The starting design is a 123-residue nanobody aimed at a DUF1883 domain-containing protein from Morganellaceae.

Target: MPSVSHVLTREYLESETTLSITCSHQTNVLVMDDENYAAFKNDEPYDWIGGFSSVFPVRITVSTPGYWNIVFSLPDTLSSSEFDYVINKR

Starting nanobody: QVQLQESGGGLVQAGGSLRLTCALSERVSNIKMLGWFRQPPGKEREFVASLYVSTGRAHYTDSVKGRFTISRDNAENTLYLQMNSLKTEDTAVYYCAADLKVGPLDPLEVDYWGQGTQVTVSS

The predicted pose of the binder on its target:
Amino acid sequence: MPSVSHVLTREYLESETTLSITCSHQTNVLVMDDENYAAFKNDEPYDWIGGFSSVFPVRITVSTPGYWNIVFSLPDTLSSSEFDYVINKR
Amino acid sequence: QVQLQESGGGLVQAGGSLRLTCALSERVSNIKMLGWFRQPPGKEREFVASLYVSTGRAHYTDSVKGRFTISRDNAENTLYLQMNSLKTEDTAVYYCAADLKVGPLDPLEVDYWGQGTQVTVSS
Repeated sequence: MPSVSHVLTREYLESETTLSITCSHQTNVLVMDDENYAAFKNDEPYDWIGGFSSVFPVRITVSTPGYWNIVFSLPDTLSSSEFDYVINKR
Repeated sequence: QVQLQESGGGLVQAGGSLRLTCALSERVSNIKMLGWFRQPPGKEREFVASLYVSTGRAHYTDSVKGRFTISRDNAENTLYLQMNSLKTEDTAVYYCAADLKVGPLDPLEVDYWGQGTQVTVSS
């Protein structure tokens, strides 16, 4: 029942937008559409772009315009209030 | 409760192939994700590939797409990593991982790790 601890920001992205993402901690940095974000919240199989990173910035490119969910999946030992990130679009 | 044992590592020339095997000590119905990580010399453990147990859908890090294939034999309770067109940067200790949660494998939260098998790619 409890979902995975995460931080979310939802952004409209133009076609071929590259996100440059820097985080305060090693984490999963995931980009997904609304259908996959719903599956993520329901603990069902989902698709994502990105993954775990310990080296920043992470560069993620979306090729389809639309709303995208940028999800930072946090370990149990890290609260969302302790997590910071910066996103630059190109 | 579940033990993972990798095998199949070794020394291979660049351009060559290896197949890694991960034997699971027992069938565990609550495992949701299986995958492989690697630790290059002097670097942190990094994601290589994973698959959903329920669907078989696979995910790969960009540097191995088209060269590596993750697969599973449910009857033998075994996970595989077929590594083709090996490059010197693929040199690392490779670790099998199993997780009780769906989604990308987080090395800080993986439930079960194997012991590791060394892969060395010479030029």

Numbering runs sequentially along each chain, with no antibody scheme. The nanobody's CDR2 sits on the target loop from P45 to W48, while CDR3 stretches from the target's D43 across L30 and F52 to D76. Every structure and binding effect here is computed, and none is measured. Each mutant is built on the template, the best design so far.

## Mutant 1: S54Y and L108I

The binder's S54 grazes target P45, and its L108 rests on target F52. With both swapped, predicted binding is weaker, so the template stands. No reliable pose emerges to show whether the bulky tyrosine or the reshaped side chain at 108 is responsible.

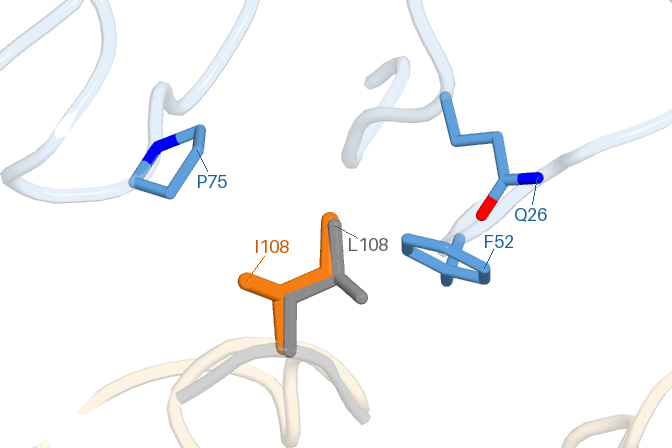
L108I laid onto the template's pose near target Q26, F52 and P75, with the old side chain gray, the new one orange and target residues blue. Here and below, any dashes link polar atoms that lie close in one sampled model; a bond that most other predictions lack is treated as absent in the text.

## Mutant 2: V102L and D106N

In CDR3, V102 lies against target D43 and E44, and D106 against target F52. Predicted binding is stronger, and this mutant becomes the template. Both new residues keep the same partners. Leucine may fill the space better, or a neutral amide may suit an aromatic neighbour and a largely acidic surface.

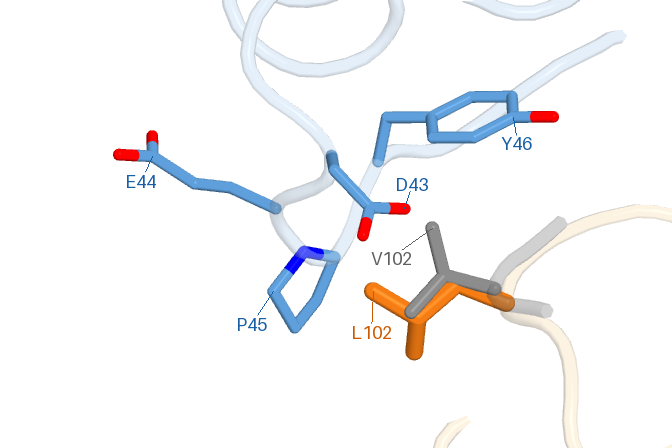
V102L beside target D43, E44, P45 and Y46.

## Mutant 3: P104S and P107N

The binder's P104 nestles among target N28, L30, Y46 and W48, while P107 leans on target F52. Replacing both is predicted to be very damaging. The pose becomes uncertain, perhaps because two polar residues now face mostly hydrophobic partners from a looser loop.

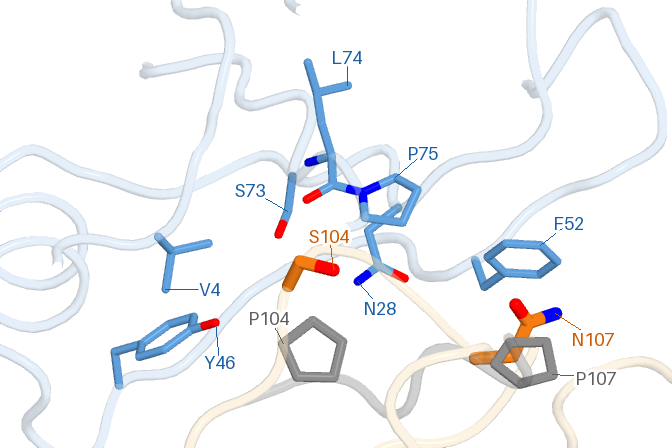
P104S and P107N laid onto the template's pose near target N28, Y46 and F52.

## Mutant 4: P104F and E109I

P104 is swapped along with E109, which touches target P75 and hydrogen bonds to the backbone of D76, close to that residue's negative charge. Predicted binding is far weaker, and no convincing pose forms. Phenylalanine may be too large for the hollow by target L30 and W48, and isoleucine cannot make the side-chain hydrogen bond.

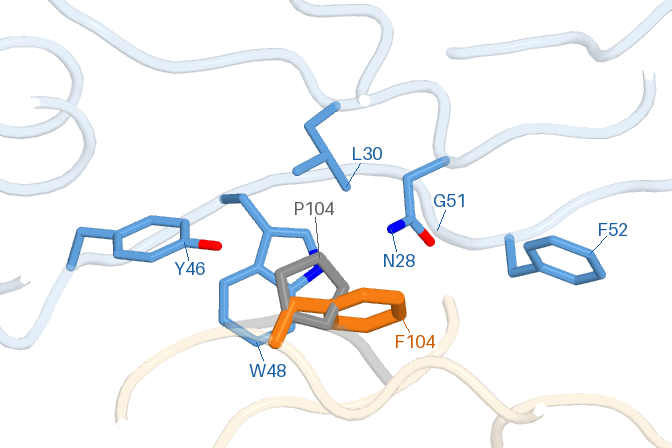
P104F among target N28, L30, Y46 and W48.

## Mutant 5: P104K and N106Y

Here P104 gives up its place by target L30 and W48, and N106 its contact with target F52. The pair is predicted to be highly damaging. With no dependable pose, one can only suspect a charge in hydrophobic surroundings or crowding by the tyrosine.

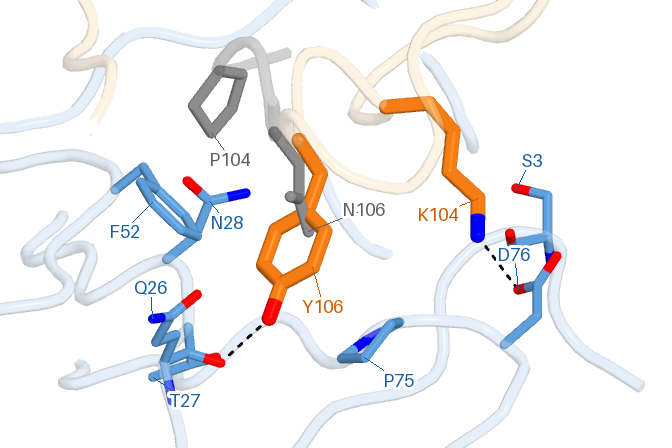
N106Y and P104K, with target Q26, N28 and F52 among the residues drawn.

## Mutant 6: S29D and V110I

Neither S29 in CDR1 nor V110 in CDR3 has a steady target contact. The swaps are predicted to be tolerated but bring no gain, so neither is kept. The new side chains also stay clear of the target, which probably explains the indifference.

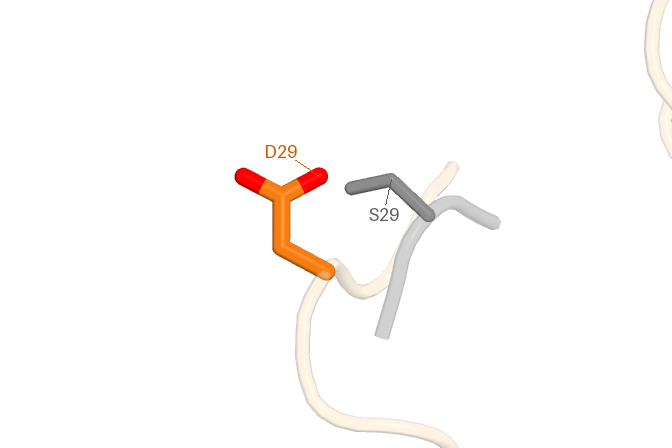
S29D, with no target residue close enough to draw.

## Mutant 7: P104G and P107V

These swaps remove the proline facing target L30 and W48 and the one on target F52. Predicted binding comes out much weaker. The pose is unresolved, but glycine offers no side chain for packing, and losing both rings may leave CDR3 too flexible.

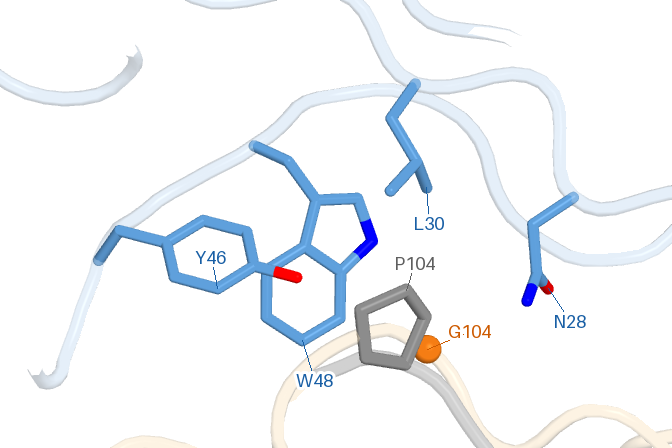
P104G near target N28, L30, Y46 and W48.

## Mutant 8: L102V and E109K

L102 covers target D43 and E44, and E109 sits by target P75 and D76. Predicted binding is about unchanged, and the template stays. Valine reaches only D43, while lysine trades the glutamate's contacts for a salt bridge with D76. A gain and a loss may cancel, or both may be small.

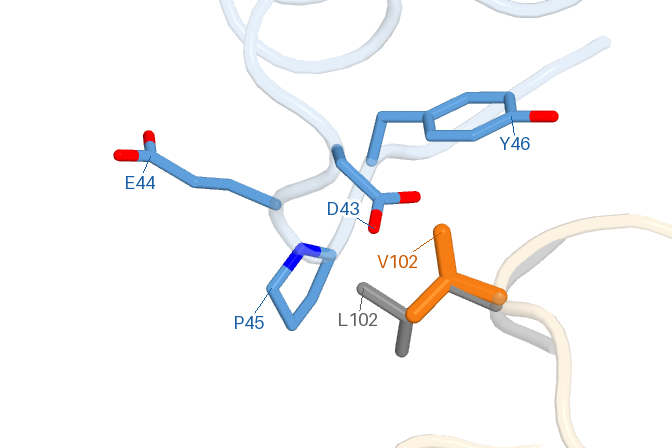
L102V beside target D43, E44, P45 and Y46.

## Mutant 9: G103V and L105Q

The binder's G103 only brushes target Y46 and W48, and L105 makes similarly light contact with target N28 and F52. Changing them is predicted to be severely damaging. No clear pose remains. The loop may need glycine's small size and backbone freedom, though the leucine's loss could also matter.

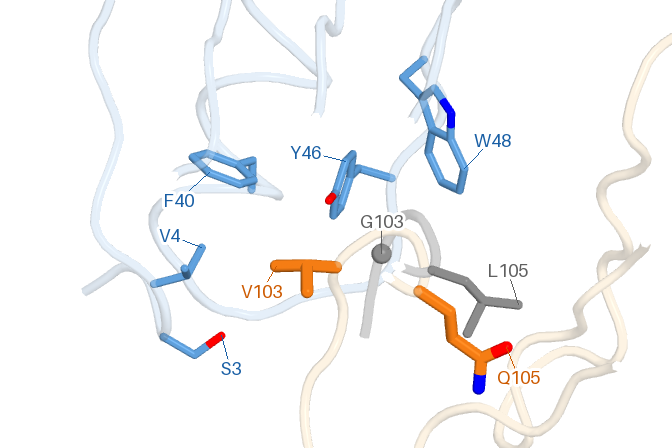
G103V and L105Q near target S3, V4, F40, Y46 and W48.

## Mutant 10: P104A and L108F

P104 occupies the hollow lined by target N28, L30, Y46 and W48, and L108 touches target F52. Predicted binding is far stronger, making this the new template.

A104 still sits against L30 and W48, and its backbone now hydrogen bonds to Y46. Unlike proline, alanine has a backbone NH to donate, and unlike glycine it keeps a methyl for packing. F108 spans target Q26 and F52, and the binder's H59 gains contact with target D47. Either swap could contribute.

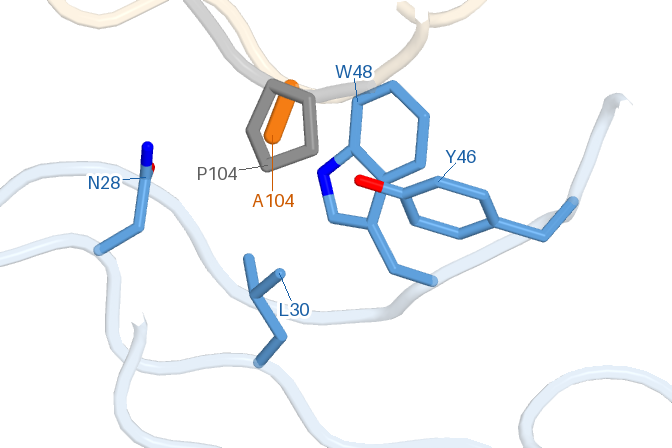
P104A among target N28, L30, Y46 and W48.

## Mutant 11: Y52R and L102F

The binder's Y52 lies across target P45, Y46 and W48 and hydrogen bonds to the Y46 backbone. L102 meets target D43, E44 and P45. This combination is predicted to be very damaging.

R52 keeps the hydrogen bond and adds a salt bridge to target D47, but loses the ring's packing. F102 lets go of D43, and the binder's H59 and N106 lose D47 and F52 respectively. The new charge pair apparently cannot repay these losses.

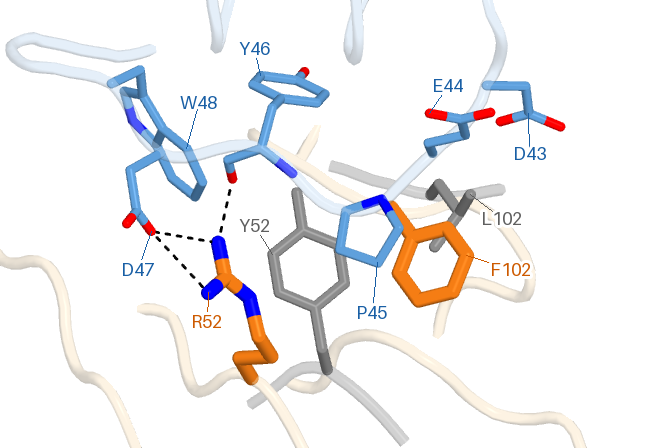
L102F and Y52R along the target loop from D43 to W48.

## Mutant 12: V28D and F108Y

V28 in CDR1 has no lasting target contact, while F108 rests on target Q26 and F52. The swaps are predicted to be advantageous, and both enter the template. D28 stays off the target and Y108 keeps the same partners, so the contacts do not explain the gain.

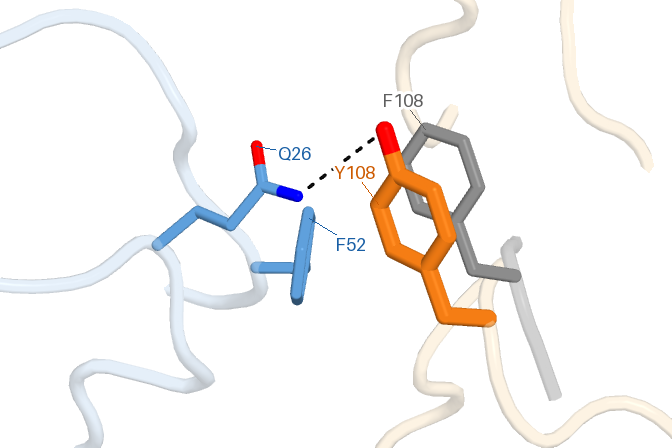
F108Y beside target Q26 and F52.

## Mutant 13: N30S and A104P

The binder's N30 is away from the interface. A104 touches target L30 and W48, and in this template its backbone bonds to both N28 and Y46. Predicted binding is weaker with the swaps.

S30 makes no contact either. Proline still fills the hollow, but both hydrogen bonds vanish, as do those from the binder's L105 to target N28 and from E109 to target D76. This suggests that alanine's advantage lies in backbone bonding.

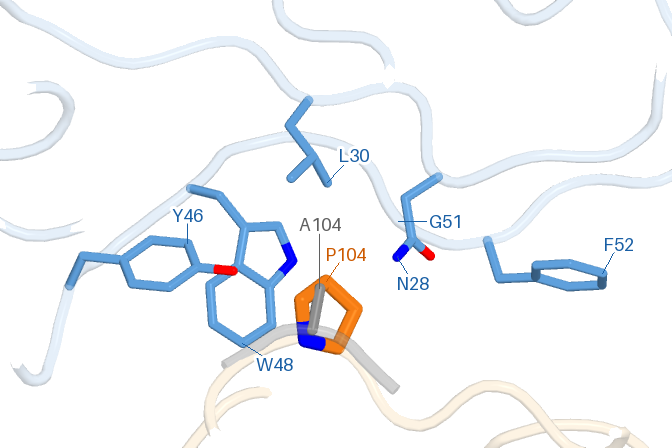
A104P among target N28, L30, Y46, W48, G51 and F52.

## Mutant 14: Y52A and Y108W

Two binder tyrosines change: Y52, on target P45, Y46 and W48, and Y108, on target Q26 and F52. The result is far weaker predicted binding. Tryptophan reaches further, to target L74 and P75, but A52 has no steady contact, the pose shifts, and L102 leaves target D43 and E44. Losing the CDR2 ring is a likely cause, although the larger tryptophan may contribute.

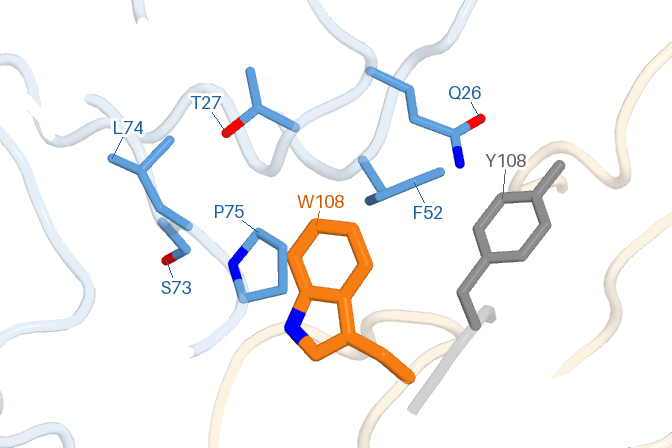
Y108W near target Q26, F52, L74 and P75.

## Mutant 15: Y52T and H59N

Y52 covers target P45, Y46 and W48, while H59 touches D47 and W48 and hydrogen bonds to D47. Swapping both is predicted to do heavy damage. T52 falls out of contact, N59 retains only W48, and the binder's E109 loses target P75 and D76. Shorter side chains seem unable to span this loop.

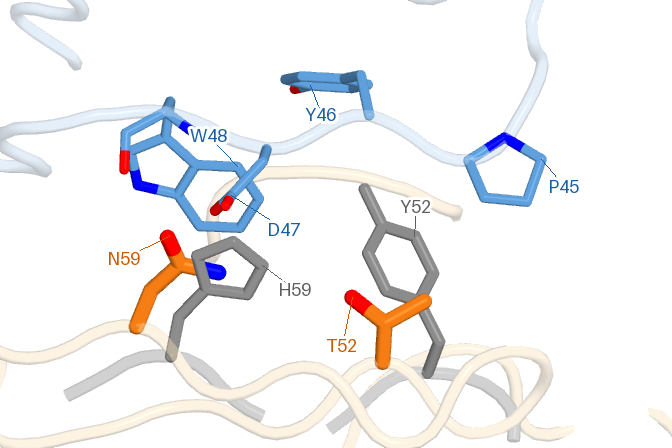
H59N and Y52T facing target P45, Y46, D47 and W48.

## Mutant 16: R57G and H59L

The binder's R57 touches target P45 and forms a salt bridge with D47, which H59 also hydrogen bonds. Without them, predicted binding is much weaker. Glycine makes no contact, and leucine lies against D47 and W48 with no polar group to offer. The CDR3 backbone bonds to target N28 disappear too. Leaving D47 without its partners plausibly loosens the wider interface.

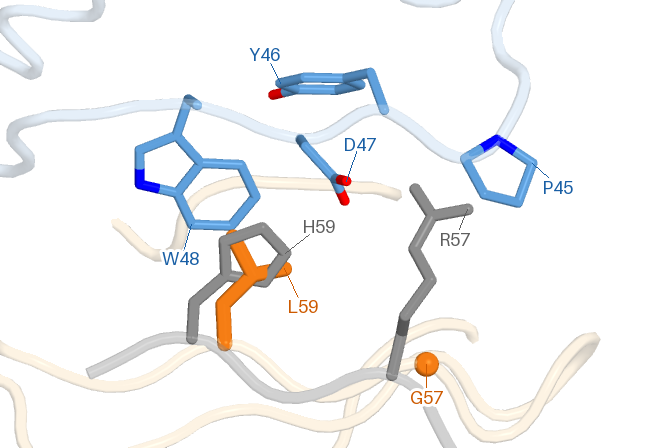
H59L and R57G facing target P45, Y46, D47 and W48.

## The design and its target

The best design overall is mutant 12, carrying V28D, V102L, P104A, D106N and L108Y relative to the start. Its predicted binding is far stronger than the starting nanobody's, and its modelled interface is moderately confident.

Final nanobody: QVQLQESGGGLVQAGGSLRLTCALSERDSNIKMLGWFRQPPGKEREFVASLYVSTGRAHYTDSVKGRFTISRDNAENTLYLQMNSLKTEDTAVYYCAADLKLGALNPYEVDYWGQGTQVTVSS

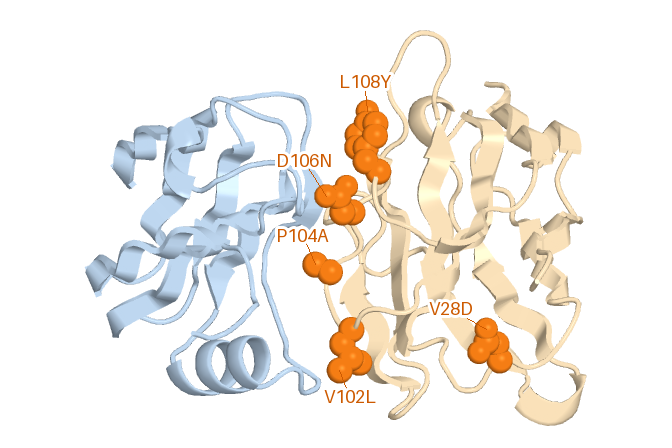
The final complex, with the target pale blue, the binder pale orange and side chains that differ from the start as orange spheres.

Because the swaps come in pairs, each preference is an inference. In CDR2, the predictions favor tyrosine at 52 to cover target P45, Y46 and W48, with R57 and H59 supplying a positive charge and a hydrogen bond to target D47.

In CDR3, they favor alanine at 104, with a methyl for target L30 and W48 and a backbone free to bond to N28 and Y46, flanked by G103 and L105. Target F52 is best served by N106, P107 and an aromatic at 108, preferably tyrosine. Leucine at 102 suits target D43 and E44, while 109 appears to accept glutamate or lysine near D76.

The predictions argue against shrinking Y52 or trading it for a charge, stripping D47 of its polar partners, putting a bulky, polar or glycine residue at 104, and replacing P107 or the G103 and L105 pair.